Designing a nanobody against a Micromonosporaceae acyl carrier protein

Target acyl carrier protein: MSGQADRRAGTDIMARIHAVFDQRRPVGLDTNFFEAGLSSATLAEILTDLGQLGLTCTLIDLYRYPTVRQLTAATRPDSTPATSSPLPWLASG

Starting nanobody, numbered sequentially along the chain: DVQLQASGGGSVQAGGSLRLSCVASQNILDFLTMGWYRQVPGSQRERVALIGDRTIVYAGSVEGRFTISRDNAKNSIYLQMNNLKPEDSAVYYCRALDDNDYWGQGTQVTVSS

Here is the predicted structure of the unmutated complex.
Amino acid sequence: MSGQADRRAGTDIMARIHAVFDQRRPVGLDTNFFEAGLSSATLAEILTDLGQLGLTCTLIDLYRYPTVRQLTAATRPDSTPATSSPLPWLASG
Amino acid sequence: DVQLQASGGGSVQAGGSLRLSCVASQNILDFLTMGWYRQVPGSQRERVALIGDRTIVYAGSVEGRFTISRDNAKNSIYLQMNNLKPEDSAVYYCRALDDNDYWGQGTQVTVSS
Repeated sequence: MSGQADRRAGTDIMARIHAVFDQRRPVGLDTNFFEAGLSSATLAEILTDLGQLGLTCTLIDLYRYPTVRQLTAATRPDSTPATSSPLPWLASG
Repeated sequence: DVQLQASGGGSVQAGGSLRLSCVASQNILDFLTMGWYRQVPGSQRERVALIGDRTIVYAGSVEGRFTISRDNAKNSIYLQMNNLKPEDSAVYYCRALDDNDYWGQGTQVTVSS
């Protein structure tokens, strides 16, 4: 049961991150943000919206993880120390 | 391969209601999200409503008037559209998203003043 709940929680965060980008243009999980016609101004708005979900990230993070799938994988709860470009979660404090 | 069959479109007077239905050919719990999008000629498709496991979002222009829902036993999602306005006229598409992006055939909604 807890393993299924953990997968659901991880799936839920991907859906929420996807919804933020998808609000501006219909995008899939592997759509590159910088090839989808999302302007710099739109990406700045997206970063703000991601912050409201508890994901504090920068434009550099979006360049490093330029798809919903990649960005989500970088934000998953991490039982090991982050070593490259971790995305801080406000909820985890 | 996934099939999405949308239905329930039609013509109504402003202030009226319609309910759209979309039946998937597989268990809808396998999708990350499903949703309703609409398109008028000359514009890109815009999201109307999206539903995931714990996520429901609406376009601001339809919030309070439209309700997305899901019936897992029937492999279906629905869009209840109340207080329809002429600007809601569009072709409405059902979408399902997992590793792939699946779109149904559109269903026309026409709202006359």

All structures and changes in binding described here are computed, not measured.

1. Problem: In the starting nanobody, the first parent, Thr33 packs against target Ala15, Leu50 grazes the same helix, and Arg95 binds target Asp22 by a salt bridge and the Val27 backbone by a hydrogen bond. What does T33S/L50F/R95K do? Solution: The variant is predicted to bind much more weakly and has no reliable pose. Lysine may be unable to bridge both of arginine's partners, though no replacement is tested alone.

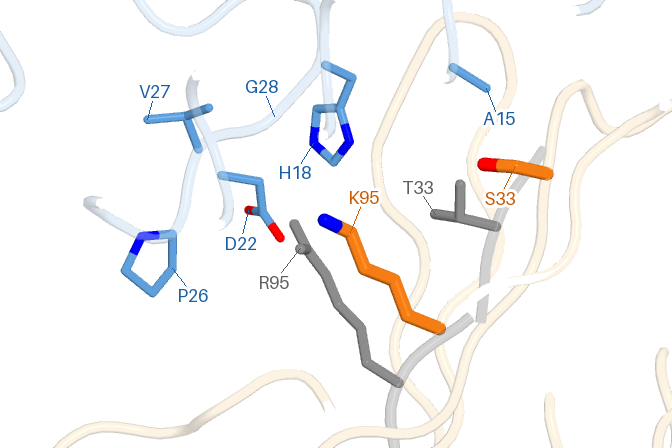
R95K and T33S near target Ala15, Asp22 and Val27, with old side chains gray, new ones orange and target residues blue. In every panel, a dashed line is a polar contact in that particular model; a bond that most other predictions lack is treated as absent in the text.

2. Problem: Binder Leu32 rests on a patch of target Thr11, Met14, Ala15 and Leu29. Binder Asp98 brushes that leucine, and Asp99 forms a salt bridge with target Arg69. How does L32Y/D98T/D99P fare? Solution: It is predicted to bind far more weakly, with no trustworthy placement. Proline cannot keep the salt bridge, and tyrosine might crowd the patch.

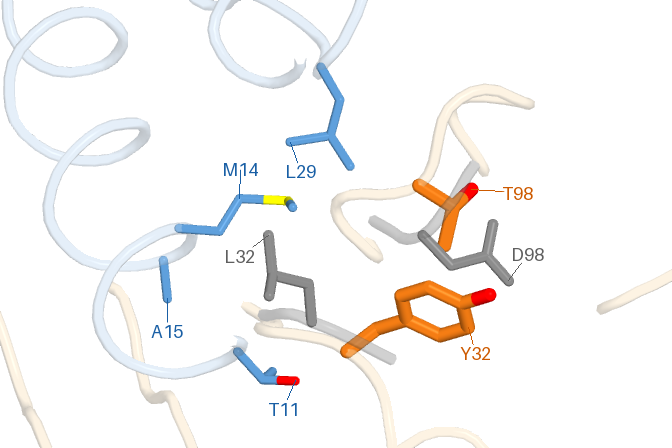
L32Y and D98T, laid onto the parent's pose, beside target Thr11, Met14, Ala15 and Leu29.

3. Problem: Binder Asp53 has no steady contact, while Leu97 lies against target His18 and Leu29. What follows from D53S/L97F? Solution: Much weaker binding is predicted. The pose is uncertain, but a rigid ring may fit poorly in leucine's place.

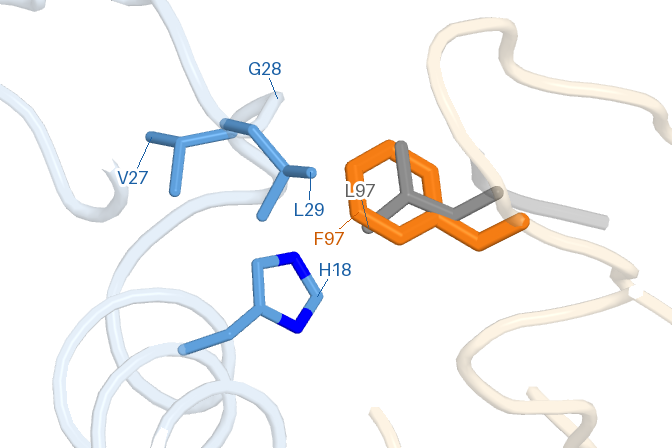
L97F beside target His18 and Leu29.

4. Problem: L32Q/D98V replaces the leucine on the target's Met14 patch and the aspartate skimming target Leu29. What happens? Solution: This variant is predicted to bind far more weakly and cannot be placed reliably. Polar glutamine plausibly suits the largely nonpolar patch badly, although D98V may contribute.

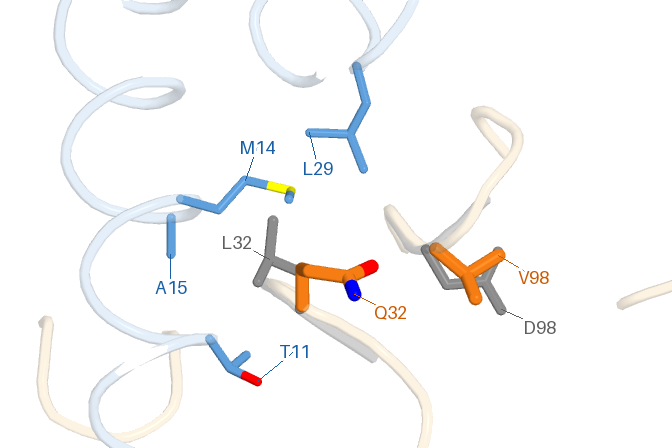
L32Q and D98V near target Thr11, Met14, Ala15 and Leu29.

5. Problem: L32F/L97F exchanges the leucines facing target Met14 and His18 for aromatic residues. How does binding respond? Solution: It is predicted to weaken greatly, leaving no dependable pose. L97F also appears in variant 3, which makes it a suspect without isolating it.

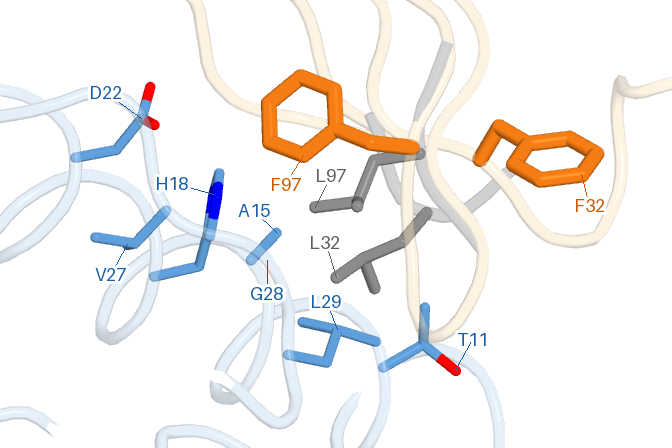
L32F and L97F, laid onto the parent's pose, near target Ala15, His18 and Leu29.

6. Problem: Binder Leu32 covers the target's Met14 patch, and Val57 just reaches target Ala19. What is the effect of L32W/V57A? Solution: The variant is predicted to bind much more weakly. No clear pose emerges; tryptophan may be too bulky here.

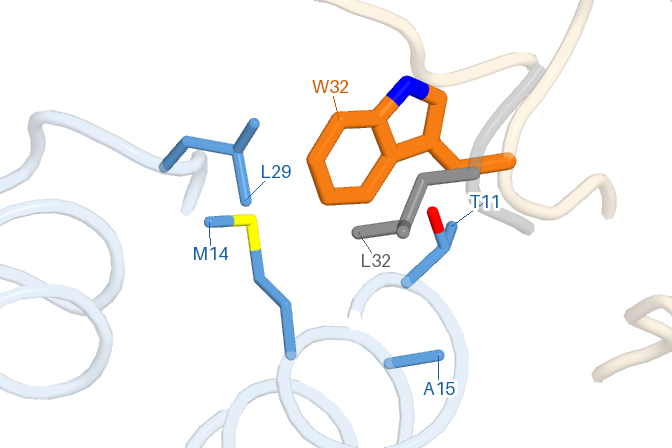
L32W beside target Thr11, Met14, Ala15 and Leu29.

7. Problem: The binder's own Leu29, in CDR1, has no steady contact, unlike Leu32 on the patch. What does L29E/L32V bring? Solution: It is predicted to bind more tightly and becomes the parent. Val32 keeps leucine's partners, and Glu29 lightly touches target Arg8. In CDR2, Asp53 gains packing and a salt bridge with that arginine, and the Thr55 backbone hydrogen-bonds to target Asp12. Acidic groups near the positive arginine may explain the gain, but neither replacement can take sole credit.

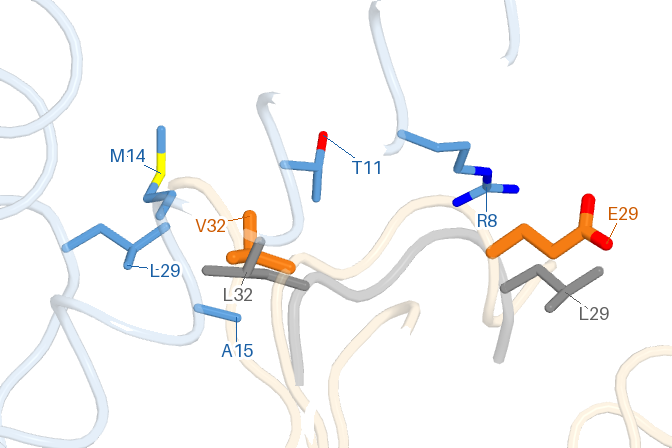
L32V and L29E near target Arg8, Thr11, Met14 and Ala15.

8. Problem: Binder Val32 now occupies the patch, and Thr33 meets target Ala15. How does V32F/T33S compare? Solution: Predicted binding is about unchanged, so the parent stays. Phe32 additionally reaches target His18, but Ser33 loses contact, and CDR2 gives up packing on target Arg8 and backbone hydrogen bonds to target Asp12. Gains and losses may cancel.

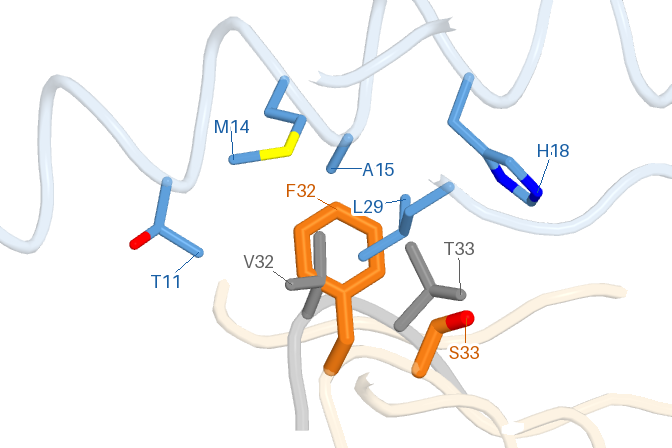
V32F and T33S near target Met14, Ala15 and His18.

9. Problem: Binder Asp53 lies against target Arg8 and Asp12, forming a salt bridge with the former, while Val32 sits on the patch. What about V32F/D53E? Solution: The variant is predicted to bind more weakly. Phe32 trades target Thr11 for His18, and Glu53 only grazes target Thr11. The salt bridge, the backbone bonds to target Asp12 and binder Thr33's packing all disappear, perhaps because the ring displaces the neighboring loop.

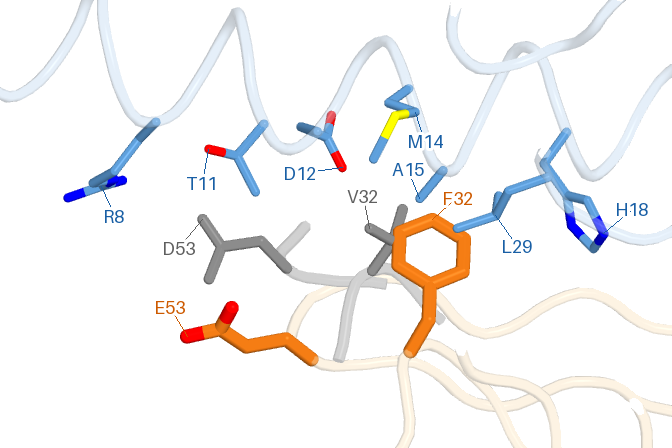
V32F and D53E near target Arg8, Thr11, Asp12 and His18.

10. Problem: V32F/D53E/T55L repeats those replacements and also changes Thr55, which hydrogen-bonds to target Asp12 and leans on target Arg16. What results? Solution: It is predicted to bind more weakly than the parent. Leu55 packs against target Ala15 and Arg16, and binder Arg54 against target Arg8, but Glu53 has no steady partner and Thr33 loses its packing. The new contacts apparently do not offset the losses.

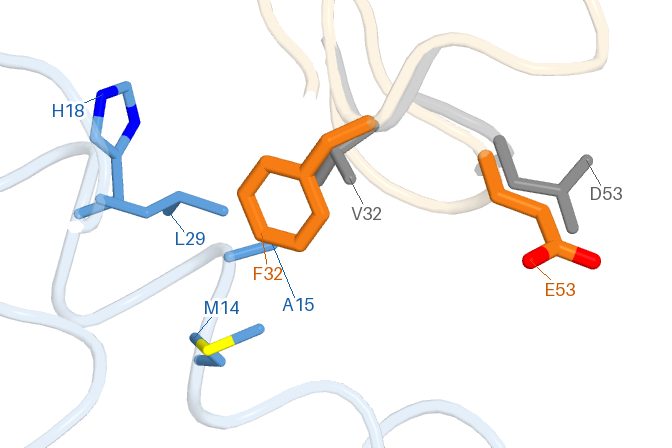
V32F and D53E, with the parent laid onto the new pose, near target Met14, Ala15, His18 and Leu29.

11. Problem: Binder Glu29 brushes target Arg8, Leu50 skims target His18 and Asp22, and Asp99 pairs with target Arg69. How does E29W/L50H/D99Y perform? Solution: Far weaker binding is predicted, without a credible pose. Removing two acids near target arginines is a plausible cause, though His50 could also matter.

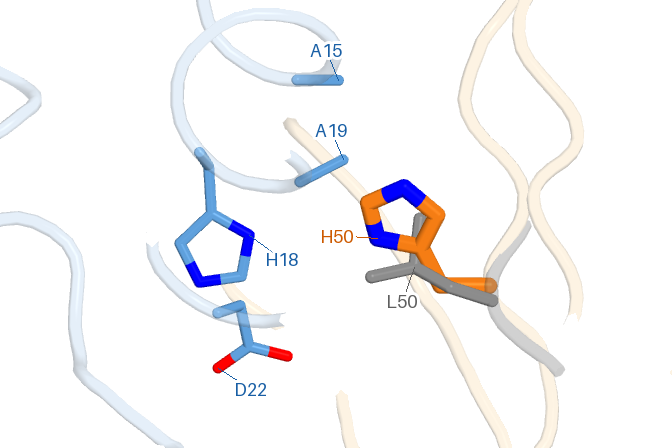
L50H beside target Ala15, His18, Ala19 and Asp22.

12. Problem: Binder Asn27 lacks a steady contact, and Asp53 pairs with target Arg8. What does N27T/D53E change? Solution: It is predicted to bind about as tightly, and the parent is kept. Thr27 finds no partner, while Glu53 preserves the salt bridge. Glutamate is thus tolerated, suggesting that its lost contacts in variants 9 and 10 depend on Phe32.

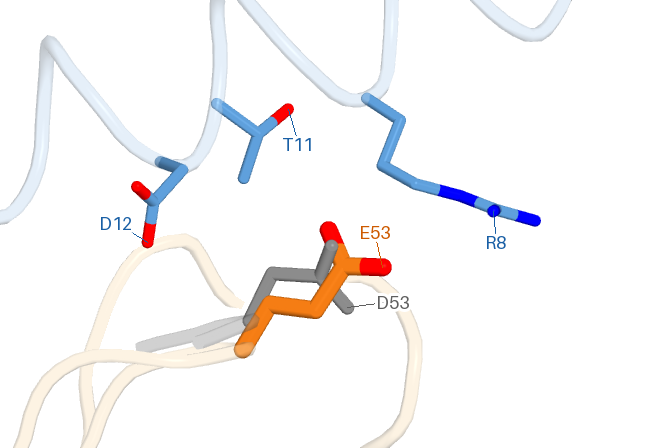
D53E beside target Arg8, Thr11 and Asp12.

13. Problem: Binder Leu50 hardly reaches target His18 and Asp22, whereas Thr55 hydrogen-bonds to target Asp12 and touches target Arg16. Where does L50A/T55L lead? Solution: The variant is predicted to bind more tightly and becomes the parent. Ala50 makes no steady contact, and Leu55 rests on target Ala15 and Arg16. Binder Arg54 gains a salt bridge with target Asp12 and shifts its backbone hydrogen bond to target Arg16. Binder Asp53 loses its packing on target Arg8 and sits near the like-charged Asp12. Nonpolar packing and the new pairing probably outweigh that cost, though the two replacements are not separated.

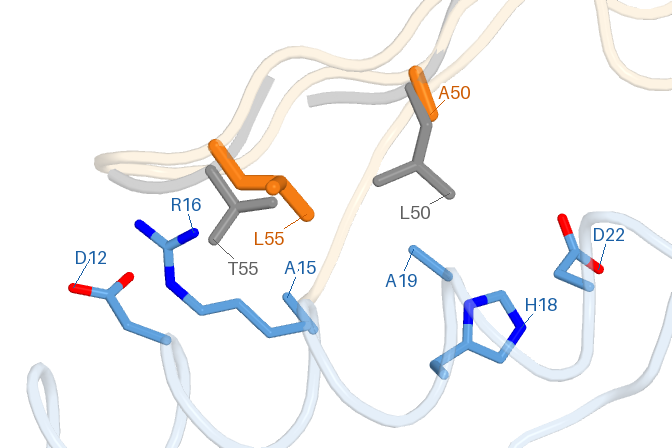
T55L and L50A near target Asp12, Ala15, Arg16 and His18.

14. Problem: Binder Thr33 touches target Ala15, while Arg95 and Asp99 form salt bridges with target Asp22 and Arg69, respectively. What does T33Y/R95G/D99E do? Solution: It is predicted to bind much more weakly, and its pose is unresolved. Glycine removes the arginine side chain, a likely cost, although the other replacements may add to it.

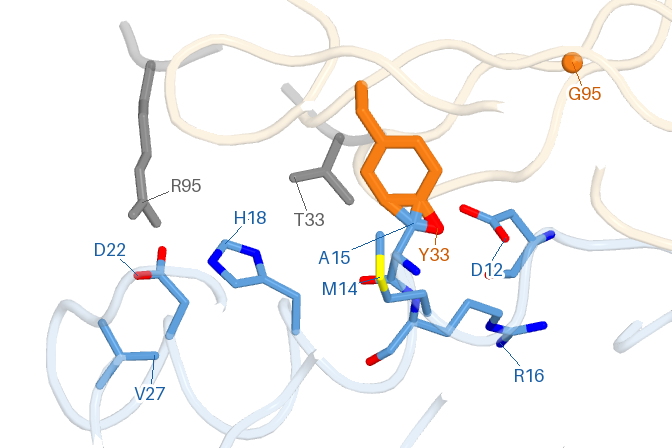
T33Y and R95G near target Ala15, Asp22 and Val27.

15. Problem: In this parent, Val32 contacts only target Thr11 and Ala15, Asp53 lies near target Asp12, and Leu55 covers target Ala15 and Arg16. How does V32F/D53F/L55N fare? Solution: Binding is predicted to be far weaker. No reliable contacts are available to explain this; two added rings might crowd the helix while asparagine sacrifices nonpolar packing.

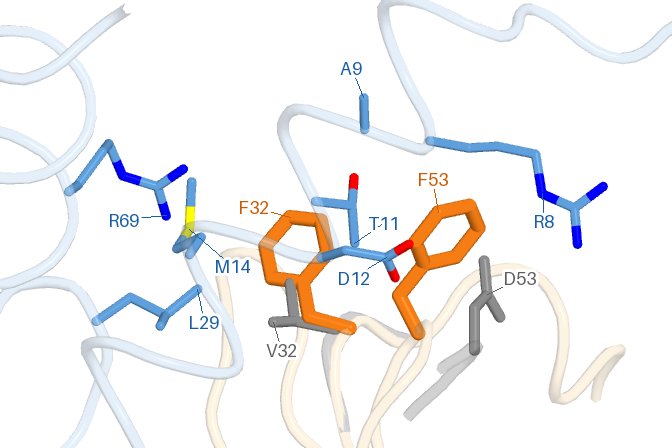
V32F and D53F, laid onto the parent's pose, near target Arg8, Thr11, Asp12 and Met14.

16. Problem: N27T/V32L/D53E changes the partnerless Asn27, the valine on target Thr11 and Ala15, and the aspartate near target Asp12. What is the outcome? Solution: The variant is predicted to bind more tightly and is carried forward. Leu32 regains target Met14 and Leu29, Glu53 packs against target Arg8, and Thr27 has no steady contact. The longer side chains probably fill the patch and ease repulsion from target Asp12. N27T/D53E makes little difference in variant 12, which hints at a role for Leu32, but the parents differ.

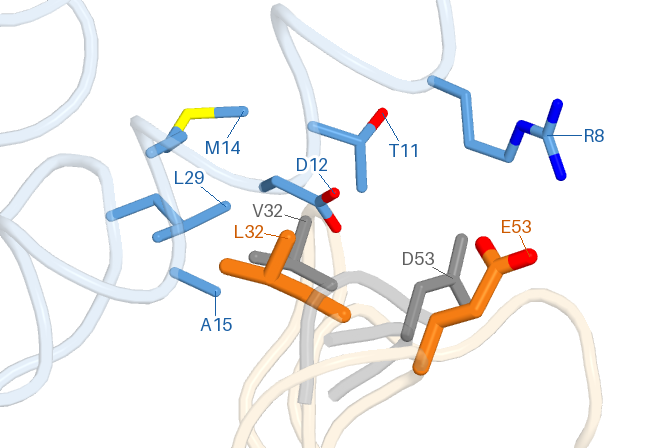
V32L and D53E near target Arg8, Asp12, Met14 and Leu29.

Variant 16 is the best design overall. It differs from the start by N27T/L29E/L50A/D53E/T55L and is predicted to bind far more tightly, with a confidently modelled interface.

Final nanobody: DVQLQASGGGSVQAGGSLRLSCVASQTIEDFLTMGWYRQVPGSQRERVAAIGERLIVYAGSVEGRFTISRDNAKNSIYLQMNNLKPEDSAVYYCRALDDNDYWGQGTQVTVSS

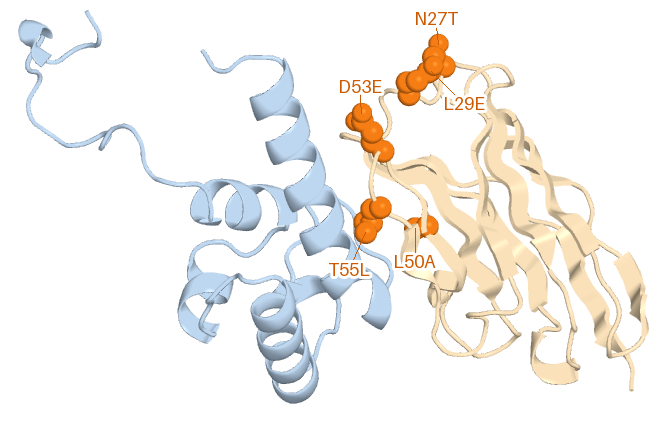
The final complex, with the target pale blue, the binder pale orange and side chains that differ from the start as orange spheres.

The predictions favor medium-sized aliphatic side chains at three binder positions: Leu32 on target Thr11, Met14, Ala15 and Leu29; Leu55 on target Ala15 and Arg16; and Leu97 on target His18 and Leu29. They also favor keeping binder Arg95 for target Asp22 and Asp99 for target Arg69. Acidic residues at binder positions 29 and 53 and a small one at 50 accompany the gains, although none is tested alone. The framework contributes too: Tyr37 hydrogen-bonds to target Asp22, Gln44 to target Arg24 and Arg25, and Arg47 to the target's Ala19 backbone, while Trp103 rests on target Pro26.

The predictions disfavor combinations that replace binder Arg95 or Asp99, put phenylalanine at 97, or put glutamine, tyrosine or tryptophan at 32. Phenylalanine at 32 is tolerated in one combination but never accompanies a predicted gain.